# Designing a minibinder for ribosomal protein uL24c

The target is large ribosomal subunit protein uL24c from Pyropia yezoensis.

Target sequence: MKGPSKTTKNNTKIKLKKGDLVQVISGSDKTKTGEIIAIIYKTNKVIVKGINLKVKHKKPQQEGETGEIIKFEAPIHTSNVMLFSEQNNIASRSSVIINDKGQKIRKLKKTGELIK

Starting binder sequence: DKEIERYAKKLLRKYRKKVRKLMKEKGKSLSEDEFYDYMYKYYMEILKEFKRKYPNLSKEILKKWKEFLRINLQIIMHLLREQ

Here is the predicted structure of the unmutated complex.
Amino acid sequence: MKGPSKTTKNNTKIKLKKGDLVQVISGSDKTKTGEIIAIIYKTNKVIVKGINLKVKHKKPQQEGETGEIIKFEAPIHTSNVMLFSEQNNIASRSSVIINDKGQKIRKLKKTGELIK
Amino acid sequence: DKEIERYAKKLLRKYRKKVRKLMKEKGKSLSEDEFYDYMYKYYMEILKEFKRKYPNLSKEILKKWKEFLRINLQIIMHLLREQ
Repeated sequence: MKGPSKTTKNNTKIKLKKGDLVQVISGSDKTKTGEIIAIIYKTNKVIVKGINLKVKHKKPQQEGETGEIIKFEAPIHTSNVMLFSEQNNIASRSSVIINDKGQKIRKLKKTGELIK
Repeated sequence: DKEIERYAKKLLRKYRKKVRKLMKEKGKSLSEDEFYDYMYKYYMEILKEFKRKYPNLSKEILKKWKEFLRINLQIIMHLLREQ
């Protein structure tokens, strides 16, 4: 069986942007929400503040010590998150529409909210 | 503020080289724990150099730049791991 050829480009339809509020829809962080702080287009992943945390430091040896605990948000695949409407308290997929001025605007399918 | 950003980016470029070398030497044989151990190590090294350069920043300003360095190092490491 021949392996598939590599995709010729990263033509991704990532509709998420830095700053978007998203809800995790699968995995151990399911239902948690957070703001997108970075997008990794090559692998279709996002880094969401406070989500998928890896905690690193030397093993705790003294309690009460001012923390040298460092938390790293591991990326999660965009398929595991959805845009979240704070106004309606619901996660929703989006579509891209073009307004009267020719600008691309995202519309939440469940609420009809427009977001840039 | 732009001078500090320029220096922070310089540090990140230095560590991009280190990460590239790490991935070339160990590649995808790193376990998840090892990968984040290196991320922690490099982050602490970056912070040490940054604080040495700017020892008198207020807590508020230092916190901003710590966050900047932390996030961008994560991006660098994940990006180069996937190459």

All structures and effects on binding here are computed, not measured, and reflect how a model judges the interface.

## Tyrosine in place of Arg70

Q: What happens when a ring replaces this positive side chain on the binder's third helix?

A: Predicted binding is reduced. Arg70 touches target Phe72, hydrogen-bonds to the backbone of target Lys71 and forms a salt bridge with target Glu73. Tyrosine keeps the first two contacts but offers Glu73 only a hydrogen bond, and binder Tyr43 loses contact with target Ile70 and Phe72. The missing charge pair is a plausible cause. The starting design remains the running best.

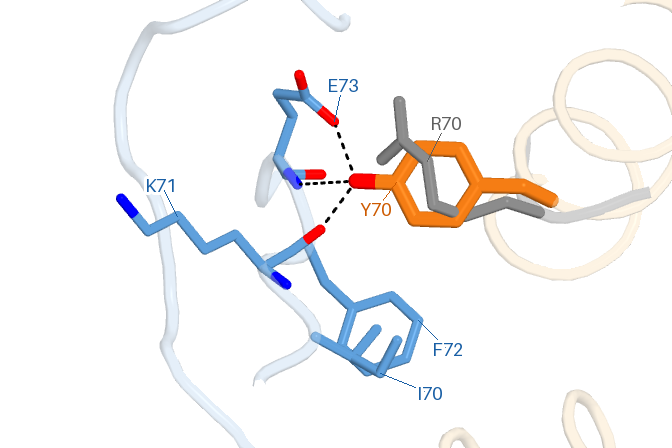
Tyrosine (orange) in place of binder Arg70 (gray), with target Ile70, Lys71, Phe72 and Glu73 in blue. Dashes in these pictures mark polar contacts in a single prediction; a bond that most other predictions lack is treated as absent in the text.

## Histidine in place of Tyr36, proline in place of Arg70, alanine in place of Gln74

Q: How does the binder fare with three smaller side chains?

A: Predicted affinity falls. Tyr36 rests against target Lys54, Lys56 and Phe72, whereas histidine only grazes Lys56. Binder Pro70 and Ala74 still touch Phe72, but the hydrogen bonds to the target backbone and the salt bridge to target Glu73 disappear. Proline may also strain the helix, though no single change can be blamed.

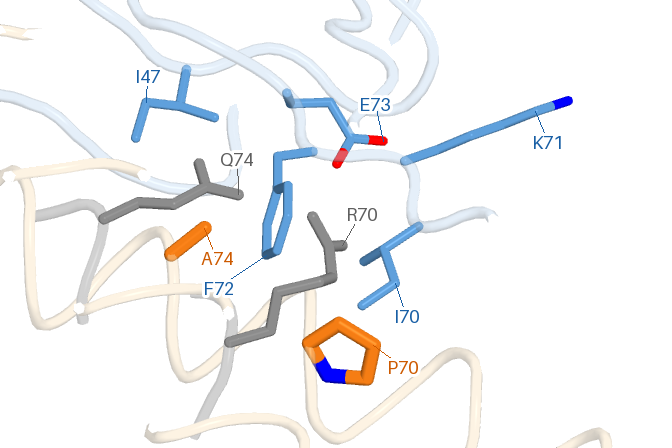
Proline and alanine in place of binder Arg70 and Gln74, with target Lys71, Phe72 and Glu73.

## Arginine in place of Met44, asparagine in place of Arg70, lysine in place of His78

Q: What comes of redistributing the binder's positive charge?

A: The predicted loss is large. The model cannot place this variant reliably, so its contacts are unknown. It gives up the arginine that pairs with target Glu73 and the histidine that meets target Ile40 and Pro75. New positive charges may also suit this lysine-rich target poorly.

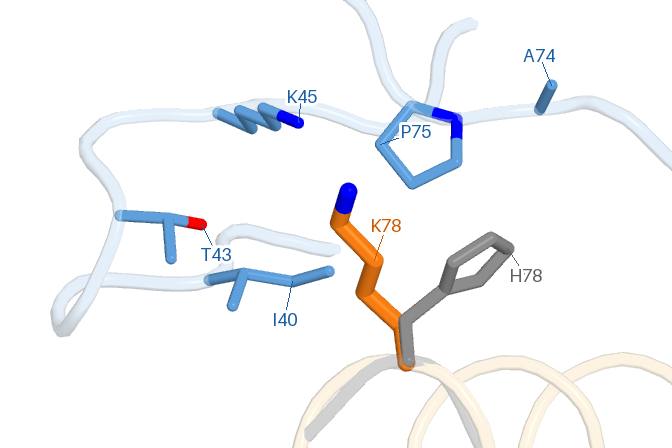
Lysine in place of binder His78, laid onto the earlier design's pose, with target Ile40, Thr43 and Pro75.

## Aspartate in place of Glu67

Q: Does the length of this acidic binder side chain matter?

A: Predicted binding is essentially unchanged. Glu67 only brushes target Lys49, and the shorter aspartate makes no lasting contact, so there seems little to lose. Binder Leu79 picks up target Ile40, but the change is not kept.

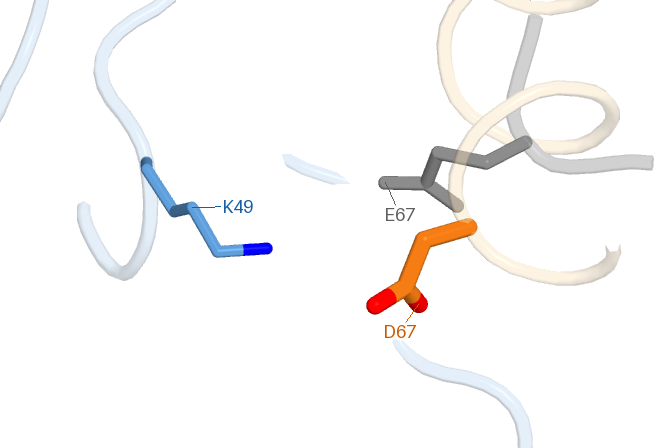
Aspartate in place of binder Glu67, with target Lys49.

## Leucine in place of Ile71

Q: What if this hydrophobic binder residue branches at a different carbon?

A: Predicted affinity stays about level. Ile71 sits against target Ile37, while leucine only skims Ile37 and Glu73. Binder Gln74 and His78 gain contacts with target Glu73, which may compensate. Isoleucine stays.

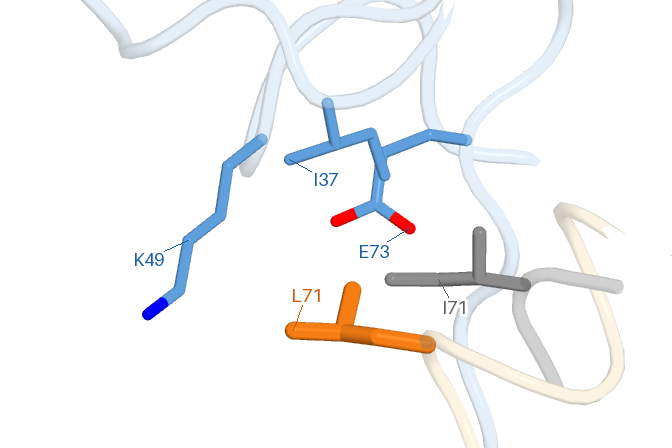
Leucine in place of binder Ile71, with target Ile37, Lys49 and Glu73.

## Glutamine in place of Tyr43, leucine in place of both Arg70 and Ile71

Q: How does that same leucine do alongside two other binder changes?

A: Predicted affinity is far lower, and no dependable bound arrangement emerges. Since Leu71 alone is tolerated, suspicion falls on losing the Tyr43 ring, which lies against target Ile70 and Phe72, and the Arg70 charge, which pairs with target Glu73.

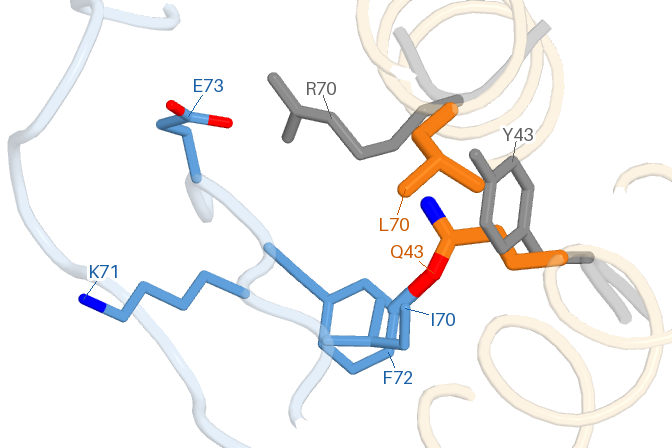
Leucine and glutamine in place of binder Arg70 and Tyr43, with target Ile70, Phe72 and Glu73.

## Tyrosine in place of both Met39 and Gln74, asparagine in place of Tyr40

Q: What follows when the binder gains two rings and gives up another?

A: Predicted binding is sharply reduced. All three original residues touch target Phe72, and Gln74 also hydrogen-bonds to the backbone of target Glu73. The new rings may crowd this area, but the modelled complex is too uncertain to show it.

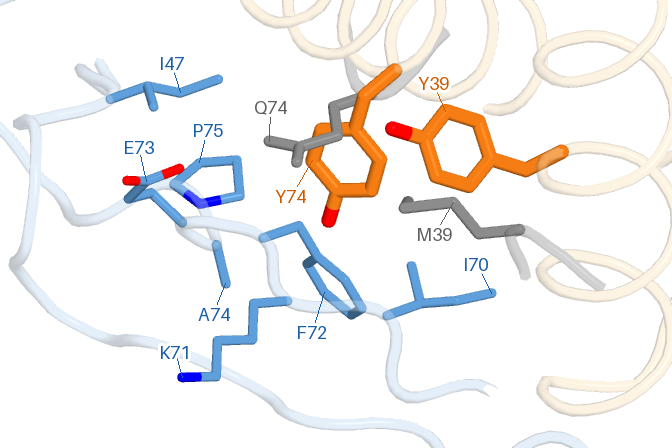
Tyrosines in place of binder Gln74 and Met39, with target Ile47, Phe72 and Glu73.

## Lysine in place of Tyr43

Q: How does a flexible, charged side chain compare with a ring on the binder's second helix?

A: It brings a predicted loss. Tyrosine contacts target Ile70 and Phe72, while lysine reaches only Phe72. Binder Tyr40 also slips from target Lys56, and binder Arg70 from Phe72. A broad ring probably covers this hydrophobic patch better than a thin, charged chain.

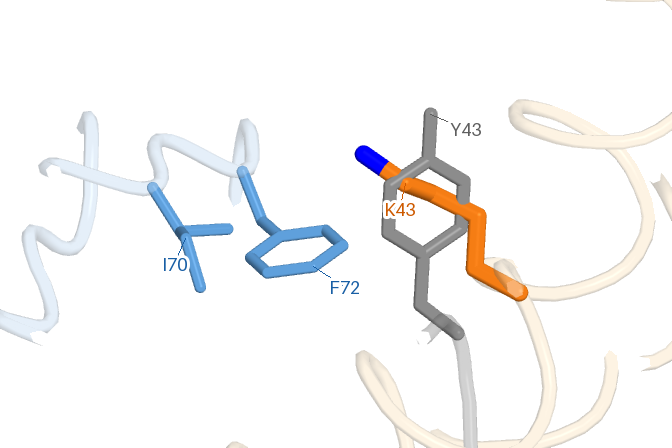
Lysine in place of binder Tyr43, with target Ile70 and Phe72.

## Alanine in place of Glu82

Q: What does trimming an acid near the binder's end do?

A: Predicted binding is improved. Glutamate leans on target Thr43, whereas alanine hydrogen-bonds through its backbone to target Lys42. Binder Leu79 gains target Ile40, though binder Tyr43 loses target Phe72. A small, helix-friendly residue may let this end settle more comfortably. This variant becomes the running best.

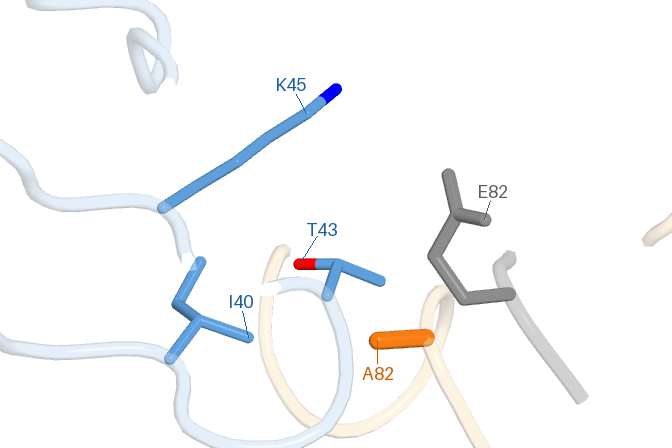
Alanine in place of binder Glu82, with target Ile40, Thr43 and Lys45.

## Asparagine in place of Gln74

Q: What if this binder amide is one carbon shorter?

A: Predicted affinity rises greatly. In the running best, glutamine touches target Phe72 and hydrogen-bonds to both the backbone and side chain of target Glu73, and asparagine does the same. The differences lie nearby: binder Tyr43, Ile71 and Ile75 gain target Phe72, Lys49 and Ile37, respectively, while binder Ala82 loses its hydrogen bond. Making the same bonds with a shorter reach may let the neighbors fit more closely. Asn74 joins Ala82 in the running best.

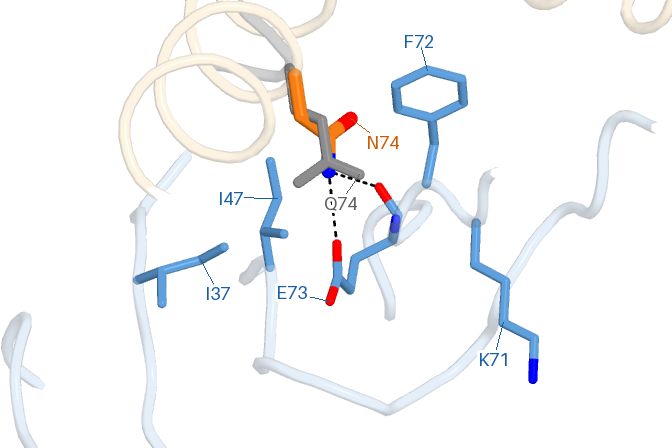
Asparagine in place of binder Gln74, with target Ile47, Phe72 and Glu73.

## Asparagine in place of both Asp33 and Ile75, tyrosine in place of Ile71

Q: How does the binder respond to two new amides and a ring?

A: Predicted affinity is lower. Binder position 33 remains at the fringe of target Lys56, and Tyr71 adds a contact with target Glu73. Asn75 trades hydrophobic contact with target Ile37 for a bond to its backbone. Elsewhere, binder Glu67 loses a salt bridge to target Lys49, Asn74 a bond to target Glu73, and Tyr43 its contact with target Phe72. These losses may outweigh the additions.

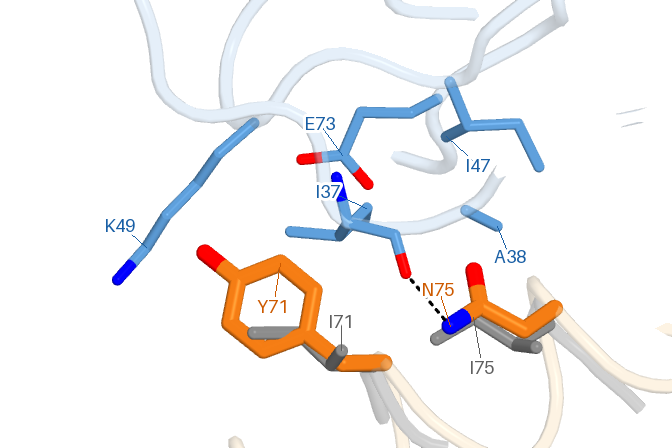
Asparagine and tyrosine in place of binder Ile75 and Ile71, with target Ile37, Ala38 and Lys49.

## Aspartate in place of Glu32, leucine in place of Tyr40, lysine in place of Leu79

Q: What do a shorter acid, one less ring and an extra lysine do for the binder?

A: Together they give a predicted gain. Tyr40 meets target Lys56, Lys58 and Ile70; leucine keeps Lys56 and Ile70, while binder Met44 takes up Lys58. Binder position 32 has no stable partner either way, and Lys79 largely gives up leucine's contact with target Ile40. The contacts do not clearly explain the gain. All three changes enter the running best.

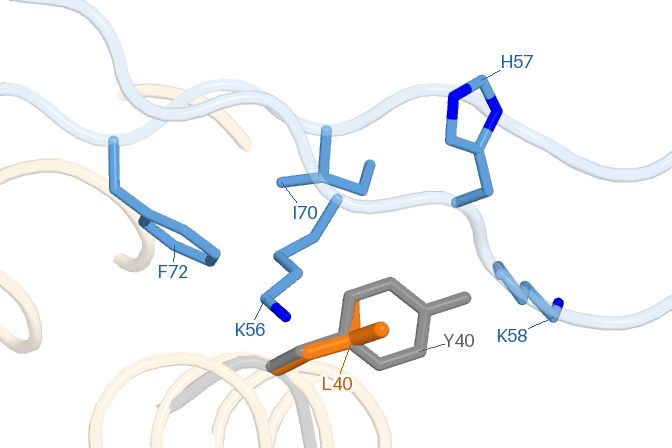
Leucine in place of binder Tyr40, with target Lys56, Lys58 and Ile70.

## Tryptophan in place of Tyr36, asparagine in place of Asp37, tyrosine in place of Ile75

Q: What happens with more bulk and one less acid on the binder?

A: Predicted binding is reduced. Tryptophan keeps the Tyr36 contacts and adds target Ala74, but Asn37 turns a salt bridge with target Lys56 into a hydrogen bond. Binder Tyr75 retains target Ala38 and loses Ile37, which binder Ile71 picks up. The lost charge or a poorer fit at position 75 could be responsible.

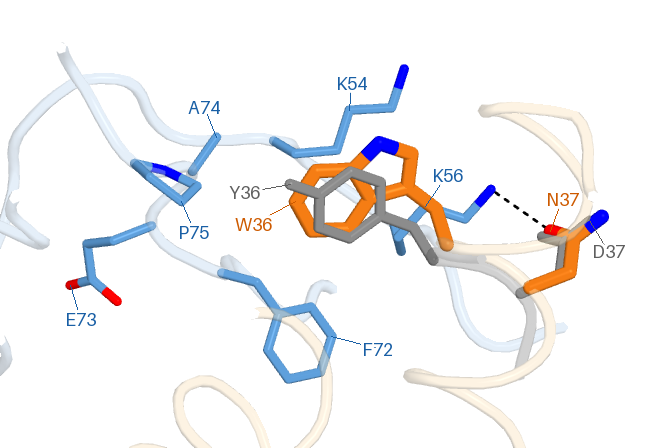
Tryptophan and asparagine in place of binder Tyr36 and Asp37, with target Lys54, Lys56 and Phe72.

## Phenylalanine in place of Tyr36

Q: Does the hydroxyl on this binder ring matter?

A: Predicted affinity holds about steady. Phenylalanine keeps target Lys54, Lys56 and Phe72 and adds Ala74, while binder Asp33 forms a salt bridge with Lys56. The ring appears to do most of the work. The running best keeps tyrosine.

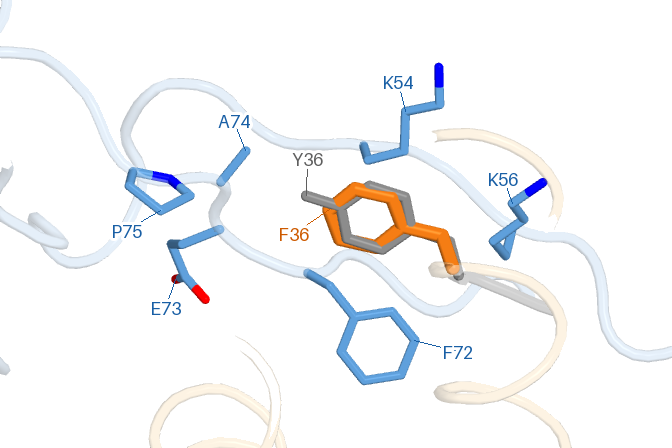
Phenylalanine in place of binder Tyr36, with target Lys54, Lys56, Phe72 and Ala74.

## Glutamine in place of Met44, methionine in place of Ile75, aspartate in place of Ala82

Q: How do two polar residues and an unbranched hydrophobic one suit the binder?

A: The result is a predicted loss. Gln44 keeps target Lys58 but drops Ile70, and Met75 keeps target Ala38 but cedes Ile37 to binder Ile71. Binder Leu40 also leaves target Lys56. Asp82 engages target Ile40 and Lys42 more fully than alanine, apparently without making up for the thinner hydrophobic contact.

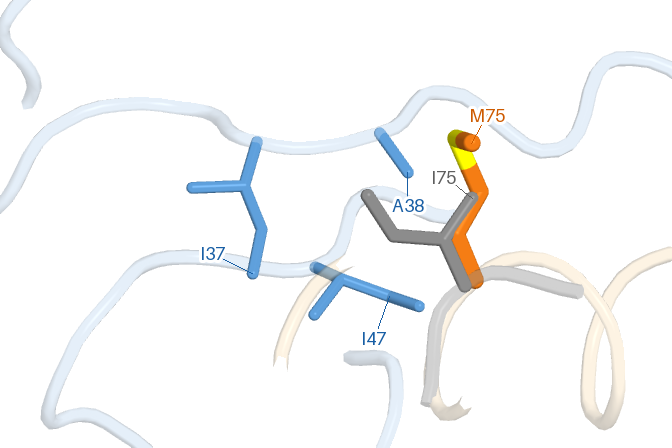
Methionine in place of binder Ile75, with target Ile37, Ala38 and Ile47.

## Glutamine in place of Asp37, arginine in place of Met39, valine in place of Ile75

Q: What if the binder's second helix turns more positive while position 75 shrinks?

A: Predicted affinity falls. Valine preserves the contacts with target Ile37 and Ala38, and arginine still meets target Phe72. However, Gln37 loses the salt bridge to target Lys56, binder Leu40 parts from that lysine, and binder Tyr36 leaves target Lys54 and Phe72. This points toward the second helix, where a more positive surface may clash with the target's lysines.

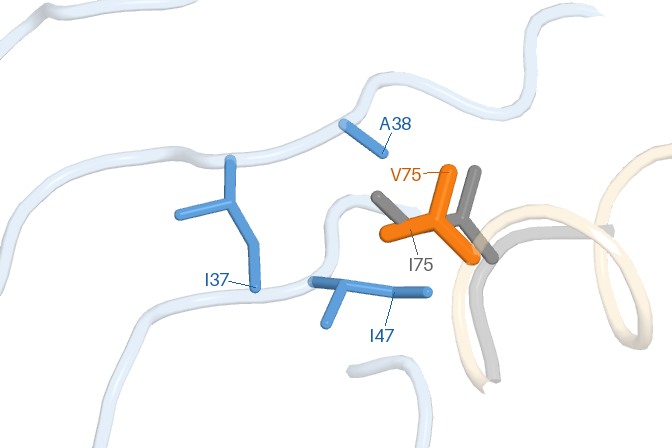
Valine in place of binder Ile75, with target Ile37, Ala38 and Ile47.

## Threonine in place of Ser31, phenylalanine in place of Tyr43, valine in place of Asn74

Q: How does a less polar binder perform?

A: Predicted binding is about the same. Binder loop position 31 has no regular partner before or after, and Phe43 keeps target Ile70 while adding Phe72. Val74 gives up the hydrogen bonds to target Glu73 but nestles against target Ile47, Phe72 and Glu73. Added hydrophobic contact may offset the lost bonds. None of these changes is kept.

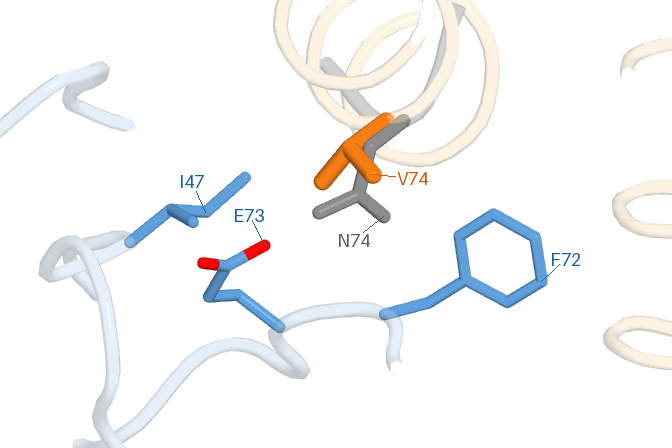
Valine in place of binder Asn74, with target Ile47, Phe72 and Glu73.

## Valine in place of Ile71

Q: What does removing one carbon from this binder side chain do?

A: Predicted affinity is effectively unchanged. Isoleucine lies along target Lys49, while valine only grazes target Ile37. As with leucine earlier, the exact aliphatic shape seems to matter little. The running best stands.

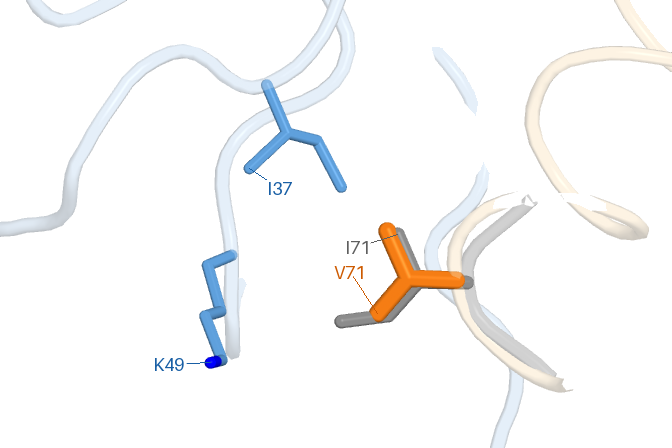
Valine in place of binder Ile71, with target Ile37 and Lys49.

## The final design

The overall best carries Asp32, Leu40, Asn74, Lys79 and Ala82. Its interface is confidently modelled, and its predicted affinity is far higher than that of the starting design.

Final binder sequence: DKEIERYAKKLLRKYRKKVRKLMKEKGKSLSDDEFYDYMLKYYMEILKEFKRKYPNLSKEILKKWKEFLRINLNIIMHKLRAQ

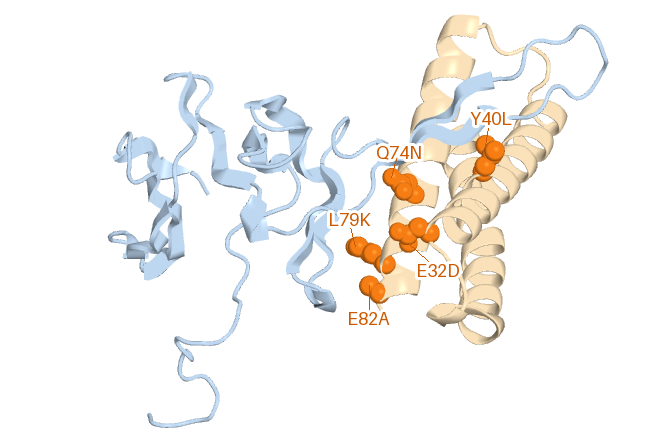
The final complex, with the target in pale blue, the binder in pale orange and side chains that differ from the start as orange spheres.

## What this target wants from a binder

The predictions favor two helices gathered around the target strand that runs from Ile70 to Glu73, with Phe72 at the center. On the binder's second helix, they favor rings at 36 and 43 and hydrophobic side chains at 39, 40 and 44. These cover target Ile70, Phe72 and neighboring lysines, whose long carbon stems also offer nonpolar surface.

On the third helix, the predictions favor Arg70, Asn74 and His78, which all hydrogen-bond to that strand's backbone. A compact residue at binder position 74 is the clearest single lesson: asparagine is much preferred to glutamine, and valine is tolerated in combination. Isoleucine at 75 suits target Ile37 and Ala38, alanine is preferred to glutamate at 82, and position 71 accepts several aliphatic shapes. Salt bridges complete the modelled interface, joining binder Asp37, Lys66, Glu67 and Arg70 to target Lys56, Glu68, Lys49 and Glu73, respectively.

The predictions disfavor tyrosine at binder position 70 and lysine at 43. More tentatively, because these changes come in groups, they argue against other replacements for Arg70, neutralizing Asp37, crowding target Phe72 with extra rings, and putting polar, bulky or unbranched side chains at binder position 75.